Changing a nanobody against a Flavobacteriaceae FCP1 homology domain protein

The starting design is a 126-residue nanobody that sits on its target, an FCP1 homology domain-containing protein from Flavobacteriaceae, mainly through CDR3, with help from CDR2. All structures and outcomes here are computed, and nothing was measured.

Target sequence: MHKTVQNIILGRNKLCLLDLDHTLIYGSYAPTEKTELLFEHSQYLKVYKRPFVEEFIDFLNHFYTHIIVYTTAKKDYANRICNDLGIHALKILTRQDCKQKNNTYYKMFKSEWAKTYNSIHIVDDSPNVWLDTEYYDKQITFVVPKEFRGEADDMELLKLKELIKNIQILSKKVRLHSLLLHGIIP

Starting nanobody: QVQLVESGGGLVQAGDSLRLSCAASGRTISDYNMAWFRQAPGKEREFVAAIIAYRDRTYYADSVRGRFTISKDNAKNTVNLRMNSLKSEDTAIYYCAARDGSIITLRFRASDYLYWGQGTQVTVSS

Predicted structure:
């Protein structure tokens, strides 16, 4: 059996579309000492990492076939965050890859992703900024953490890790059961 | 853990309206994607309507669109289903269901919901 066909049947060809700000990190111009500093971008802008972010990124790097980072942040800022957090991204899409409408940057879902991956998870605290997703509702699941604002007692990434695992387990069990029933009975 | 209890079922005539309520306890409904499913005798449980945590967006099965309305009352921690123009084929046990509000998908399959009420019977006579 071809690996591609087996991966489609078992749901193993998975894409993560991953946000940065308010999902994994918090950039603040105000002084805050609530959670661990990732780096100082400038004397006025400090970047804080969300609790458990390293465990979460390790999980994402192993769970998905590919990770594409898609952020409204500027390129150098996004590249620094991805490097410091150890995100194994296939591609990093940044502000220049967004569509600006009024005062909001929108993220454009690409049809080639739906052609390549049978399961697509969008990990983003702001699902409303994603355009062109409605046509692919059978393949897309939004994973929506609460907005991170530097809280040291935030447990959201541990919750998301377990939720993602449960979606995969439930979908794999149902899909595999259907295939086995077909082969078992007739 | 969220606990769900449905109420408001009963016997009505075709063309009547009925309002179902789902009381949630243990957690606020604002953290959950809420849905109504129904199961007629001898049939599989089927999706009826959903209201998701994200901006309270609503979704309906084609068989009920335009007749049923899902809504929520955050003050009472309830989800409601107003059913107008009832038909005999609406006869079923109606179930309230919940899943974590952080997971948003437009695939409304019963197997994706973790928390269920015990159900309330709706019977529509001709």
């Amino acid at each position: 059996m071809h690996k591609t066909v087996q991966n489609i049947i078992l749901g193993r060809n998975k894409l993560c579309l991953l946000d940065l700000d308010h999902t994994l990190i918090y950039g603040s111009y105000a002084p805050t000492e609530k959670t661990e500093l990732l780096f100082e971008h400038s004397q006025y802008l400090k970047v804080y990492k969300r609790p458990f972010v390293e465990e979460f990124i390790d999980f994402l790097n192993h769970f998905y076939t590919h990770i594409i980072v898609y952020t409204t942040a500027k390129k150098d800022y996004a590249n620094r965050i991805c490097n410091d957090l150890g995100i194994h991204a296939l591609k990093i899409l940044t502000r220049q890859d967004c569509k600006q409408k009024n005062n909001t940057y929108y993220k454009m879902f690409k049809s080639e992703w739906a052609k390549t991956y049978n399961s697509i998870h969008i990990v983003d605290d702001s699902p409303n900024v994603w355009l062109d997703t409605e046509y692919y509702d059978k393949q897309i699941t939004f994973v929506v953490p609460k907005e991170f604002r530097g809280e040291a007692d935030d447990m959201e990434l541990l919750k998301l890790k377990e939720l993602i695992k449960n979606i995969q387990i439930l979908s794999k069990k149902v899909r595999l059961h259907s295939l086995l029933l077909h082969g078992i009975i007739p | 853990q969220v606990q769900l209890v449905e109420s408001g079922g009963g016997l009505v005539q075709a063309g009547d309206s009925l309002r179902l309520s789902c009381a949630a306890s243990g957690r606020t409904i604002s953290d959950y994607n809420m849905a109504w499913f129904r199961q007629a005798p001898g049939k599989e449980r089927e999706f009826v309507a959903a209201i998701i945590a994200y901006r309270d967006r609503t979704y309906y099965a084609d068989s009920v669109r335009g007749r049923f309305t899902i809504s929520k009352d955050n003050a009472k921690n309830t989800v409601n289903l107003r059913m107008n123009s009832l038909k005999s084929e609406d006869t079923a046990i109606y179930y309230c269901a919940a899943r974590d509000g952080s997971i948003i998908t437009l695939r409304f399959r019963a197997s994706d919901y973790l928390y269920w009420g015990q159900g309330t019977q709706v019977t529509v006579s001709s």

Numbering is sequential along each chain, not an antibody scheme. CDR3 lies along a target strand and the loop after it, with the binder's I104 and S102 pairing backbone to backbone with target F142 and V144. Binder I103 rests against the target's V143, L163 and I167, while binder D100 forms a salt bridge with target K159. Further along, binder R107 hydrogen-bonds to the target around D137 to T141. From CDR2, Y54 reaches target P127 and N128.

Each candidate changes the nanobody and is compared with the parent sequence, meaning the best design so far.

The first candidate is I104→W, at the isoleucine that pairs with target F142 and leans on V144. It ranks worse in the prediction. Tryptophan keeps the pairing and spreads over target P127, F142 and V144, but binder Y54 loses its hydrogen bond to the N128 backbone. The big ring may crowd the area Y54 uses.

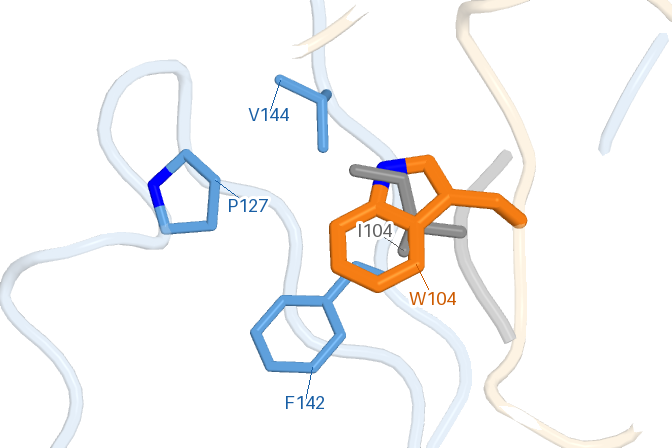
I104→W beside P127, F142 and V144, with the old side chain gray, the new one orange and target residues blue. Only one of the repeated predictions is pictured each time, with dashes for its possible hydrogen bonds; the text counts only contacts that most of the models share.

R107→K replaces the arginine that hydrogen-bonds to the target backbone at D137, K138 and I140, and also to T141. By the model, this candidate is far less likely to bind. Its placement is too uncertain to read contacts from. Lysine keeps the charge, so the likely problem is losing the broad guanidinium group, which can reach several acceptors at once.

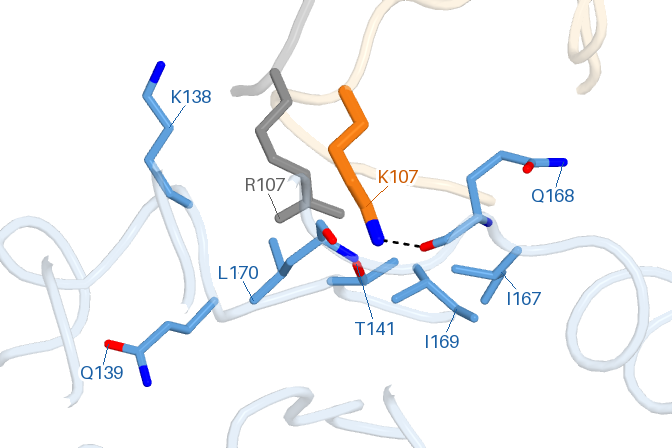
R107→K with target K138, Q139, T141 and I167 to L170.

D112→E lengthens an acidic CDR3 residue that has no consistent contact with the target. It comes out ahead in the prediction and becomes the parent sequence. The glutamate makes no consistent contact either, but binder T105 now rests on target T141, and binder R107 on target D137. The effect is probably indirect, perhaps through how the loop settles.

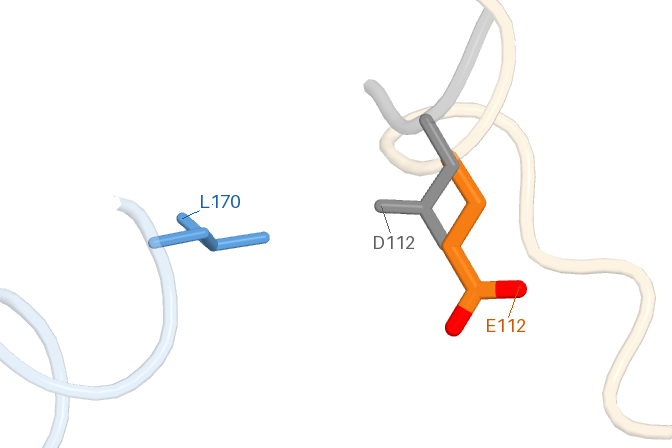
D112→E near target L170.

Next is Y54→R, at the tyrosine that lies against target P127 and N128 and hydrogen-bonds to N128. Predicted affinity decreases. Arginine turns to target V144, bonding to the backbone there and at P145, while binder R55 picks up target F142. These new contacts apparently do not replace the tyrosine's fit at P127 and N128.

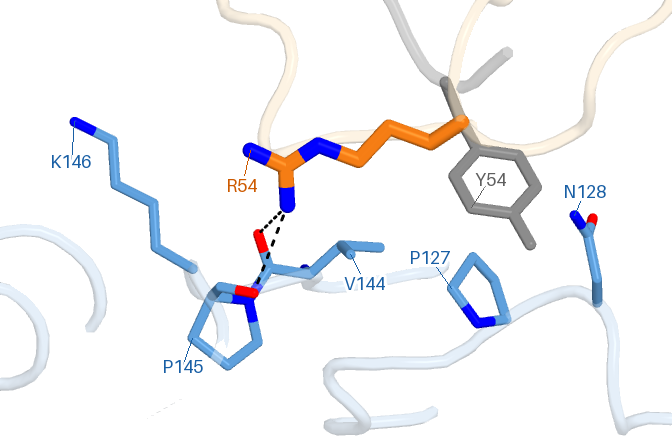
Y54→R with target P127, N128 and V144 to K146.

L106→I alters a CDR3 leucine that only grazes target D137. The model ranks it worse. Isoleucine contacts target D137 and K138, and binder I104 gains target P127 and F142. However, Y54 loses its side-chain hydrogen bond and packing with target N128, and R107 loses its bond to the D137 backbone. Branching next to the backbone may shift the loop and its neighbors.

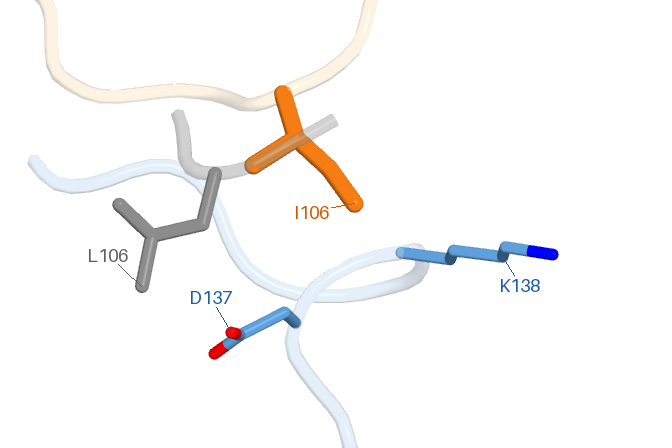
L106→I beside target D137 and K138.

R55→L and L106→G come together, replacing residues that brush target N128 and D137, respectively. The pair comes out behind in the prediction. L55 settles on target P127 and N128, and G106 makes a backbone hydrogen bond with D137. Despite these and other gains, binder Y54 and R107 suffer the same losses as with L106→I. The interface seems to rearrange unfavorably, though neither change can be blamed alone.

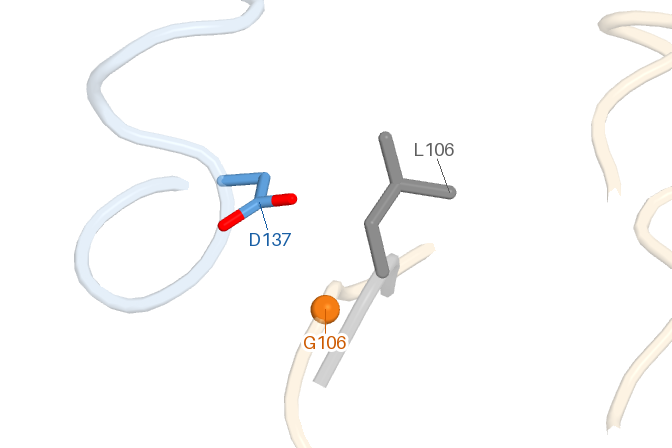
L106→G beside target D137.

I103→M and I104→V change adjacent CDR3 residues, the first nestled against target V143, L163 and I167, the second paired with F142 and touching V144. Predicted affinity decreases sharply. Methionine keeps L163 and I167 but trades V143 for T141, while valine keeps the old contacts at 104. Binder D100 and S102 both lose their bonds to target K159, and T105 leaves target T141. The loop may be seated less well, through either change or both.

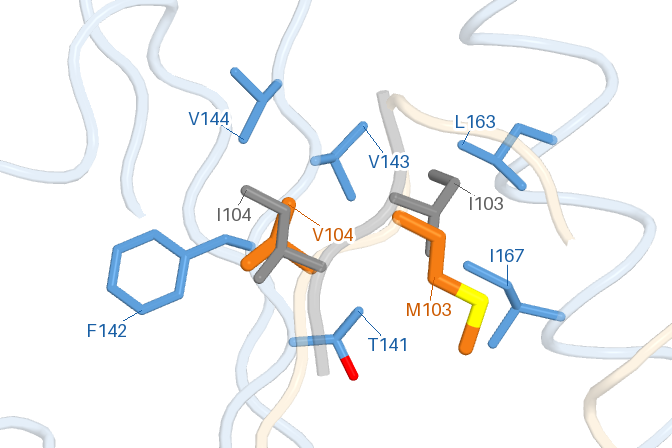
I103→M and I104→V with target T141 to V144, L163 and I167.

L106→P puts proline in place of the leucine that skims target D137. This candidate is much less likely to bind, by the model. Proline contacts D137, and binder D100 and I104 gain some packing, but Y54 again loses hold of target N128 and T105 comes off target T141. Proline restricts the backbone and removes its NH, which plausibly distorts this stretch.

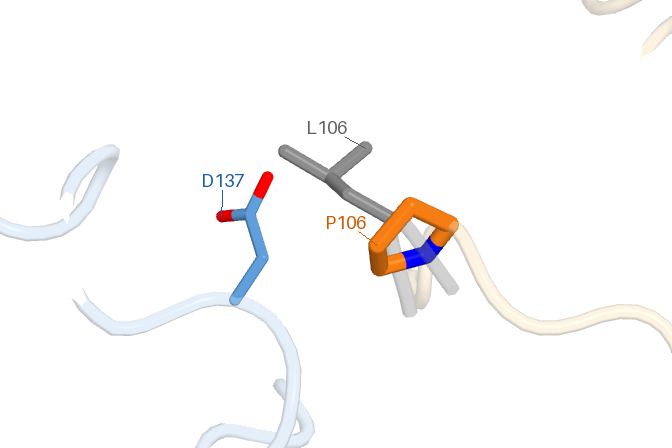
L106→P beside target D137.

S111→E adds an acid at a CDR3 serine with no lasting target contact. Predicted affinity increases, so the parent sequence now carries E111 and E112. The glutamate reaches target V174, while binder R107 stops packing against target D137. The extra reach may help, but no salt bridge appears and the contacts explain the gain only weakly.

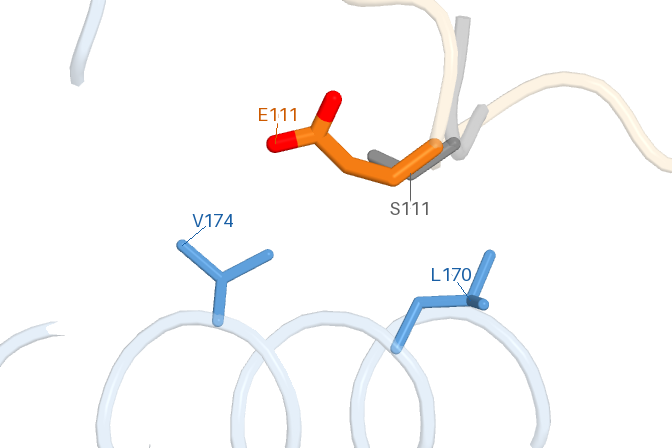
S111→E with target L170 and V174.

R57→M is combined with L106→I. In the parent sequence, CDR2's R57 lightly touches target N128, and L106 rests on target D137. The prediction puts this candidate far behind. Methionine finds no consistent partner and isoleucine stays on D137, which hardly explains so large a drop. L106→I was unfavorable in an earlier parent, so the methionine's share is unclear.

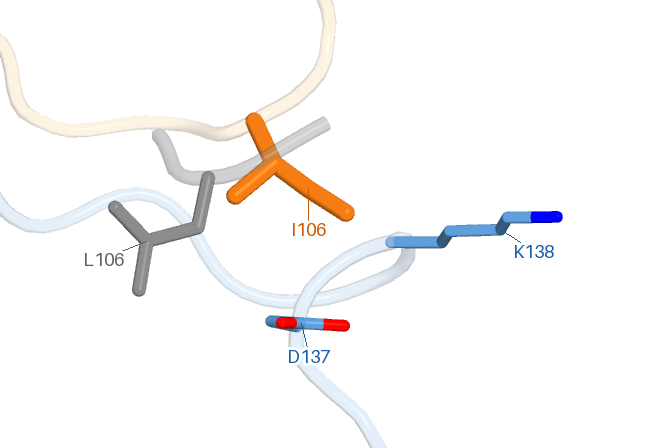
L106→I with target D137 and K138.

S102→T adds a methyl group to the serine that hydrogen-bonds to the target's V144 backbone and to K159. It ranks worse in the model. Threonine keeps the backbone pairing and the K159 bond and gains packing with target V144, L160 and L163, but lacks serine's additional bond to the V144 backbone. Its branch may turn the hydroxyl away, at a cost the packing does not repay.

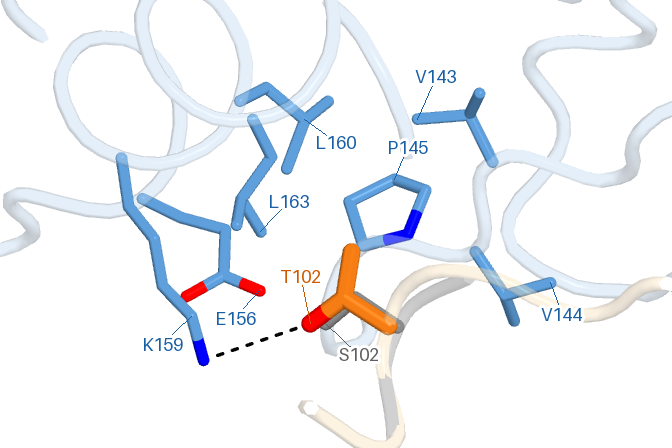
S102→T among target V143 to P145, E156, K159, L160 and L163.

Y54→V shrinks the tyrosine that covers target P127 and N128 and hydrogen-bonds to the latter. The result is a large decrease in predicted affinity. Valine touches only P127, and binder R107 also loses its bond to the target's D137 backbone. It is probably too short to span this patch, and it has no polar group to offer N128.

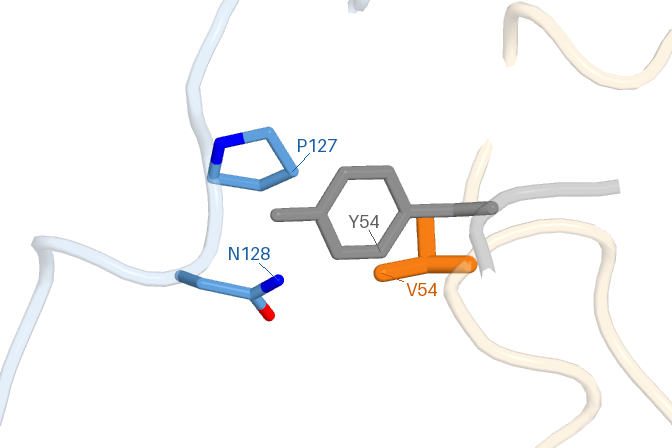
Y54→V beside target P127 and N128.

S102→R and I104→L change the residues paired with the target backbone at V144 and F142. The serine also bonds to target K159, and the isoleucine leans on V144. This candidate is more likely to bind, by the model, and both changes enter the parent sequence. Both backbone pairings survive. Arginine stretches along target V144, K159, L160 and L163 and forms a salt bridge with E156, despite the like charge of target K146 nearby. Leucine packs against F142, and D31 in CDR1 gains a salt bridge with K146. Binder L106 loosens from target D137, while R107 gives up T141 but gains contacts at D137 and K138. A long chain with a positive tip seems well suited to 102, but neither change is tested alone.

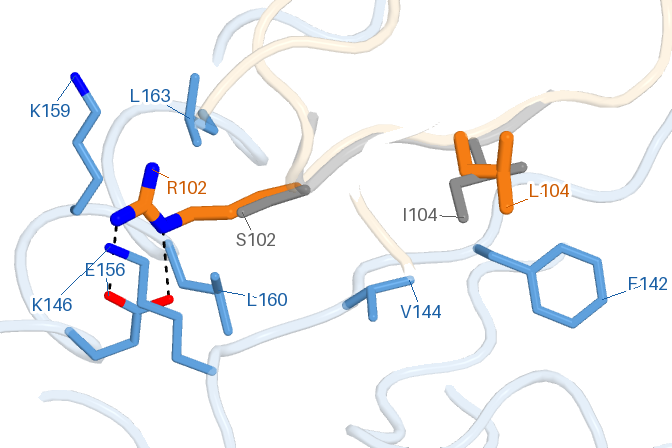
S102→R and I104→L with target F142, V144, K146, E156, K159, L160 and L163.

T105→A trims the CDR3 threonine that rests on target T141. The candidate comes out behind in the prediction. Alanine only brushes target I140 and T141. Binder R107 regains its bond to T141, but I103 loses target V143 and the salt bridge from D31 to target K146 disappears. Threonine likely helps hold the loop against the strand.

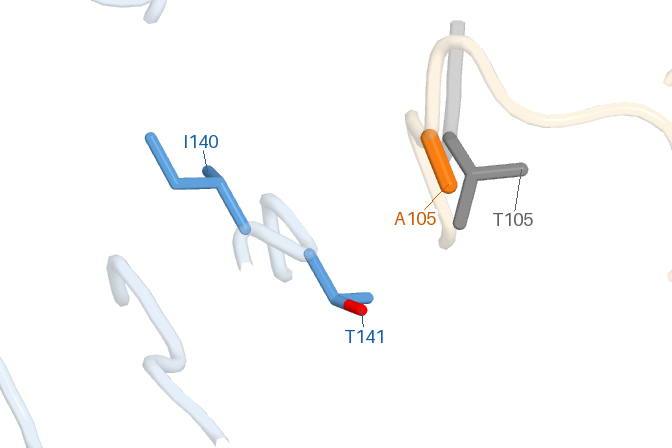
T105→A beside target I140 and T141.

R107→K is tried on the current parent sequence, where the arginine bonds to the target backbone at D137, K138 and I140 and lies against D137. Predicted affinity decreases, though less steeply than before. Lysine keeps the packing with D137 but none of the hydrogen bonds, while binder L106 picks up target F142. This again suggests that positive charge alone is not enough.

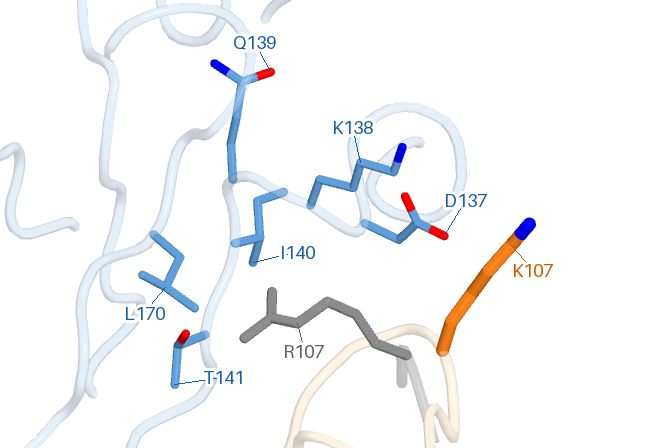
R107→K with target D137 to T141 and L170.

Y54→F and L106→T are made together. The tyrosine now covers target S126, P127 and N128 and hydrogen-bonds to N128, while the leucine has only a glancing contact with target D137. The model ranks the pair far worse. Phenylalanine stays on P127 and N128 without the hydrogen bond, and threonine bonds to D137. Binder D31 loses target K146, and T105 loses target T141. The missing hydroxyl at 54 and the branching at 106 are both plausible causes.

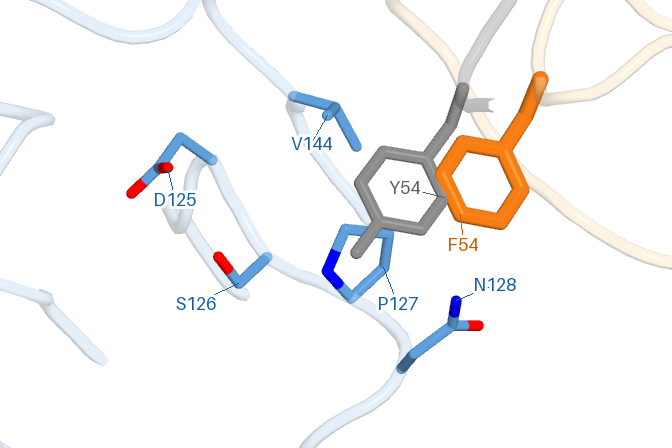
Y54→F with target D125 to N128 and V144.

Y54→L puts an aliphatic side chain in place of that same tyrosine on target S126, P127 and N128. By the model, it is less likely to bind. Leucine still touches P127 and N128 but loses S126 and the hydrogen bond, and binder D31 loses its salt bridge to target K146. Hydrophobic contact seems to do only part of the tyrosine's job.

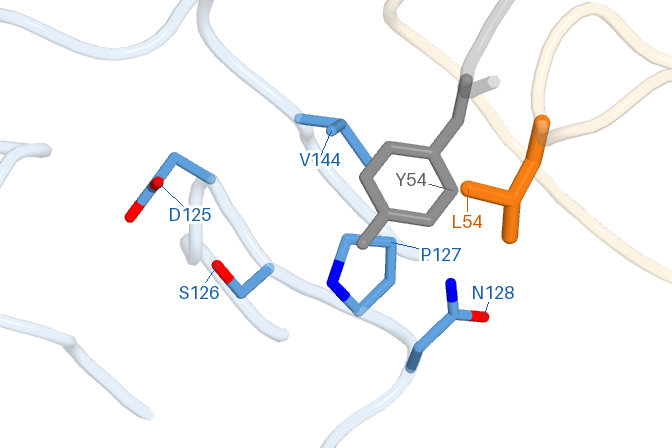
Y54→L with target D125 to N128 and V144.

The best design overall carries S102→R, I104→L, S111→E and D112→E. It ranks far better than the starting design in the prediction, and its modelled interface is confident.

Final nanobody: QVQLVESGGGLVQAGDSLRLSCAASGRTISDYNMAWFRQAPGKEREFVAAIIAYRDRTYYADSVRGRFTISKDNAKNTVNLRMNSLKSEDTAIYYCAARDGRILTLRFRAEEYLYWGQGTQVTVSS

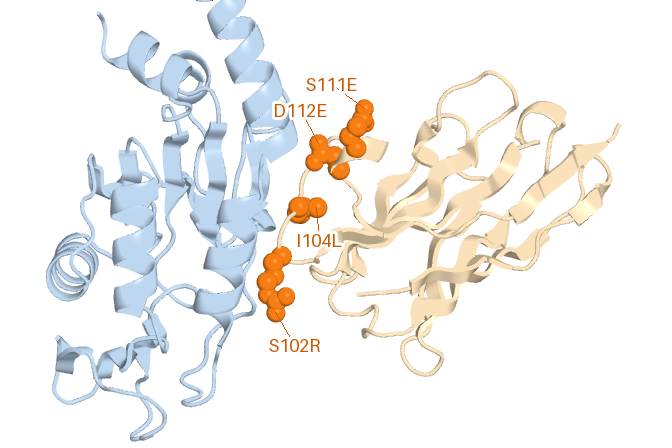
The whole final complex, with the target pale blue, the binder pale orange and side chains that differ from the start as orange spheres.

The predictions favor a CDR3 that pairs with the target backbone at F142 and V144 through binder positions 104 and 102. Around that pairing, they favor isoleucine at 103 against target V143, L163 and I167, and threonine at 105 on target T141. Arginine at 102, reaching target E156, and leucine at 104, on target F142, are supported as a pair. On either side, the model prefers arginine at 107 for the target backbone at D137, K138 and I140, and tyrosine at 54 to cover target S126 to N128 and hydrogen-bond to N128. In the final design, binder D31 also meets target K146 and binder R57 bonds to target N128. Glutamate is favored at 111 and 112, though neither is a steady part of the final interface.

The predictions argue against lysine at 107, tryptophan at 104, threonine at 102, alanine at 105 and the tested replacements for Y54. They also favor leaving L106 alone despite its light contact, since every candidate that changes it falls behind. On this target, added packing tends not to pay in the model when it costs the hydrogen bonds at N128 or along the target backbone.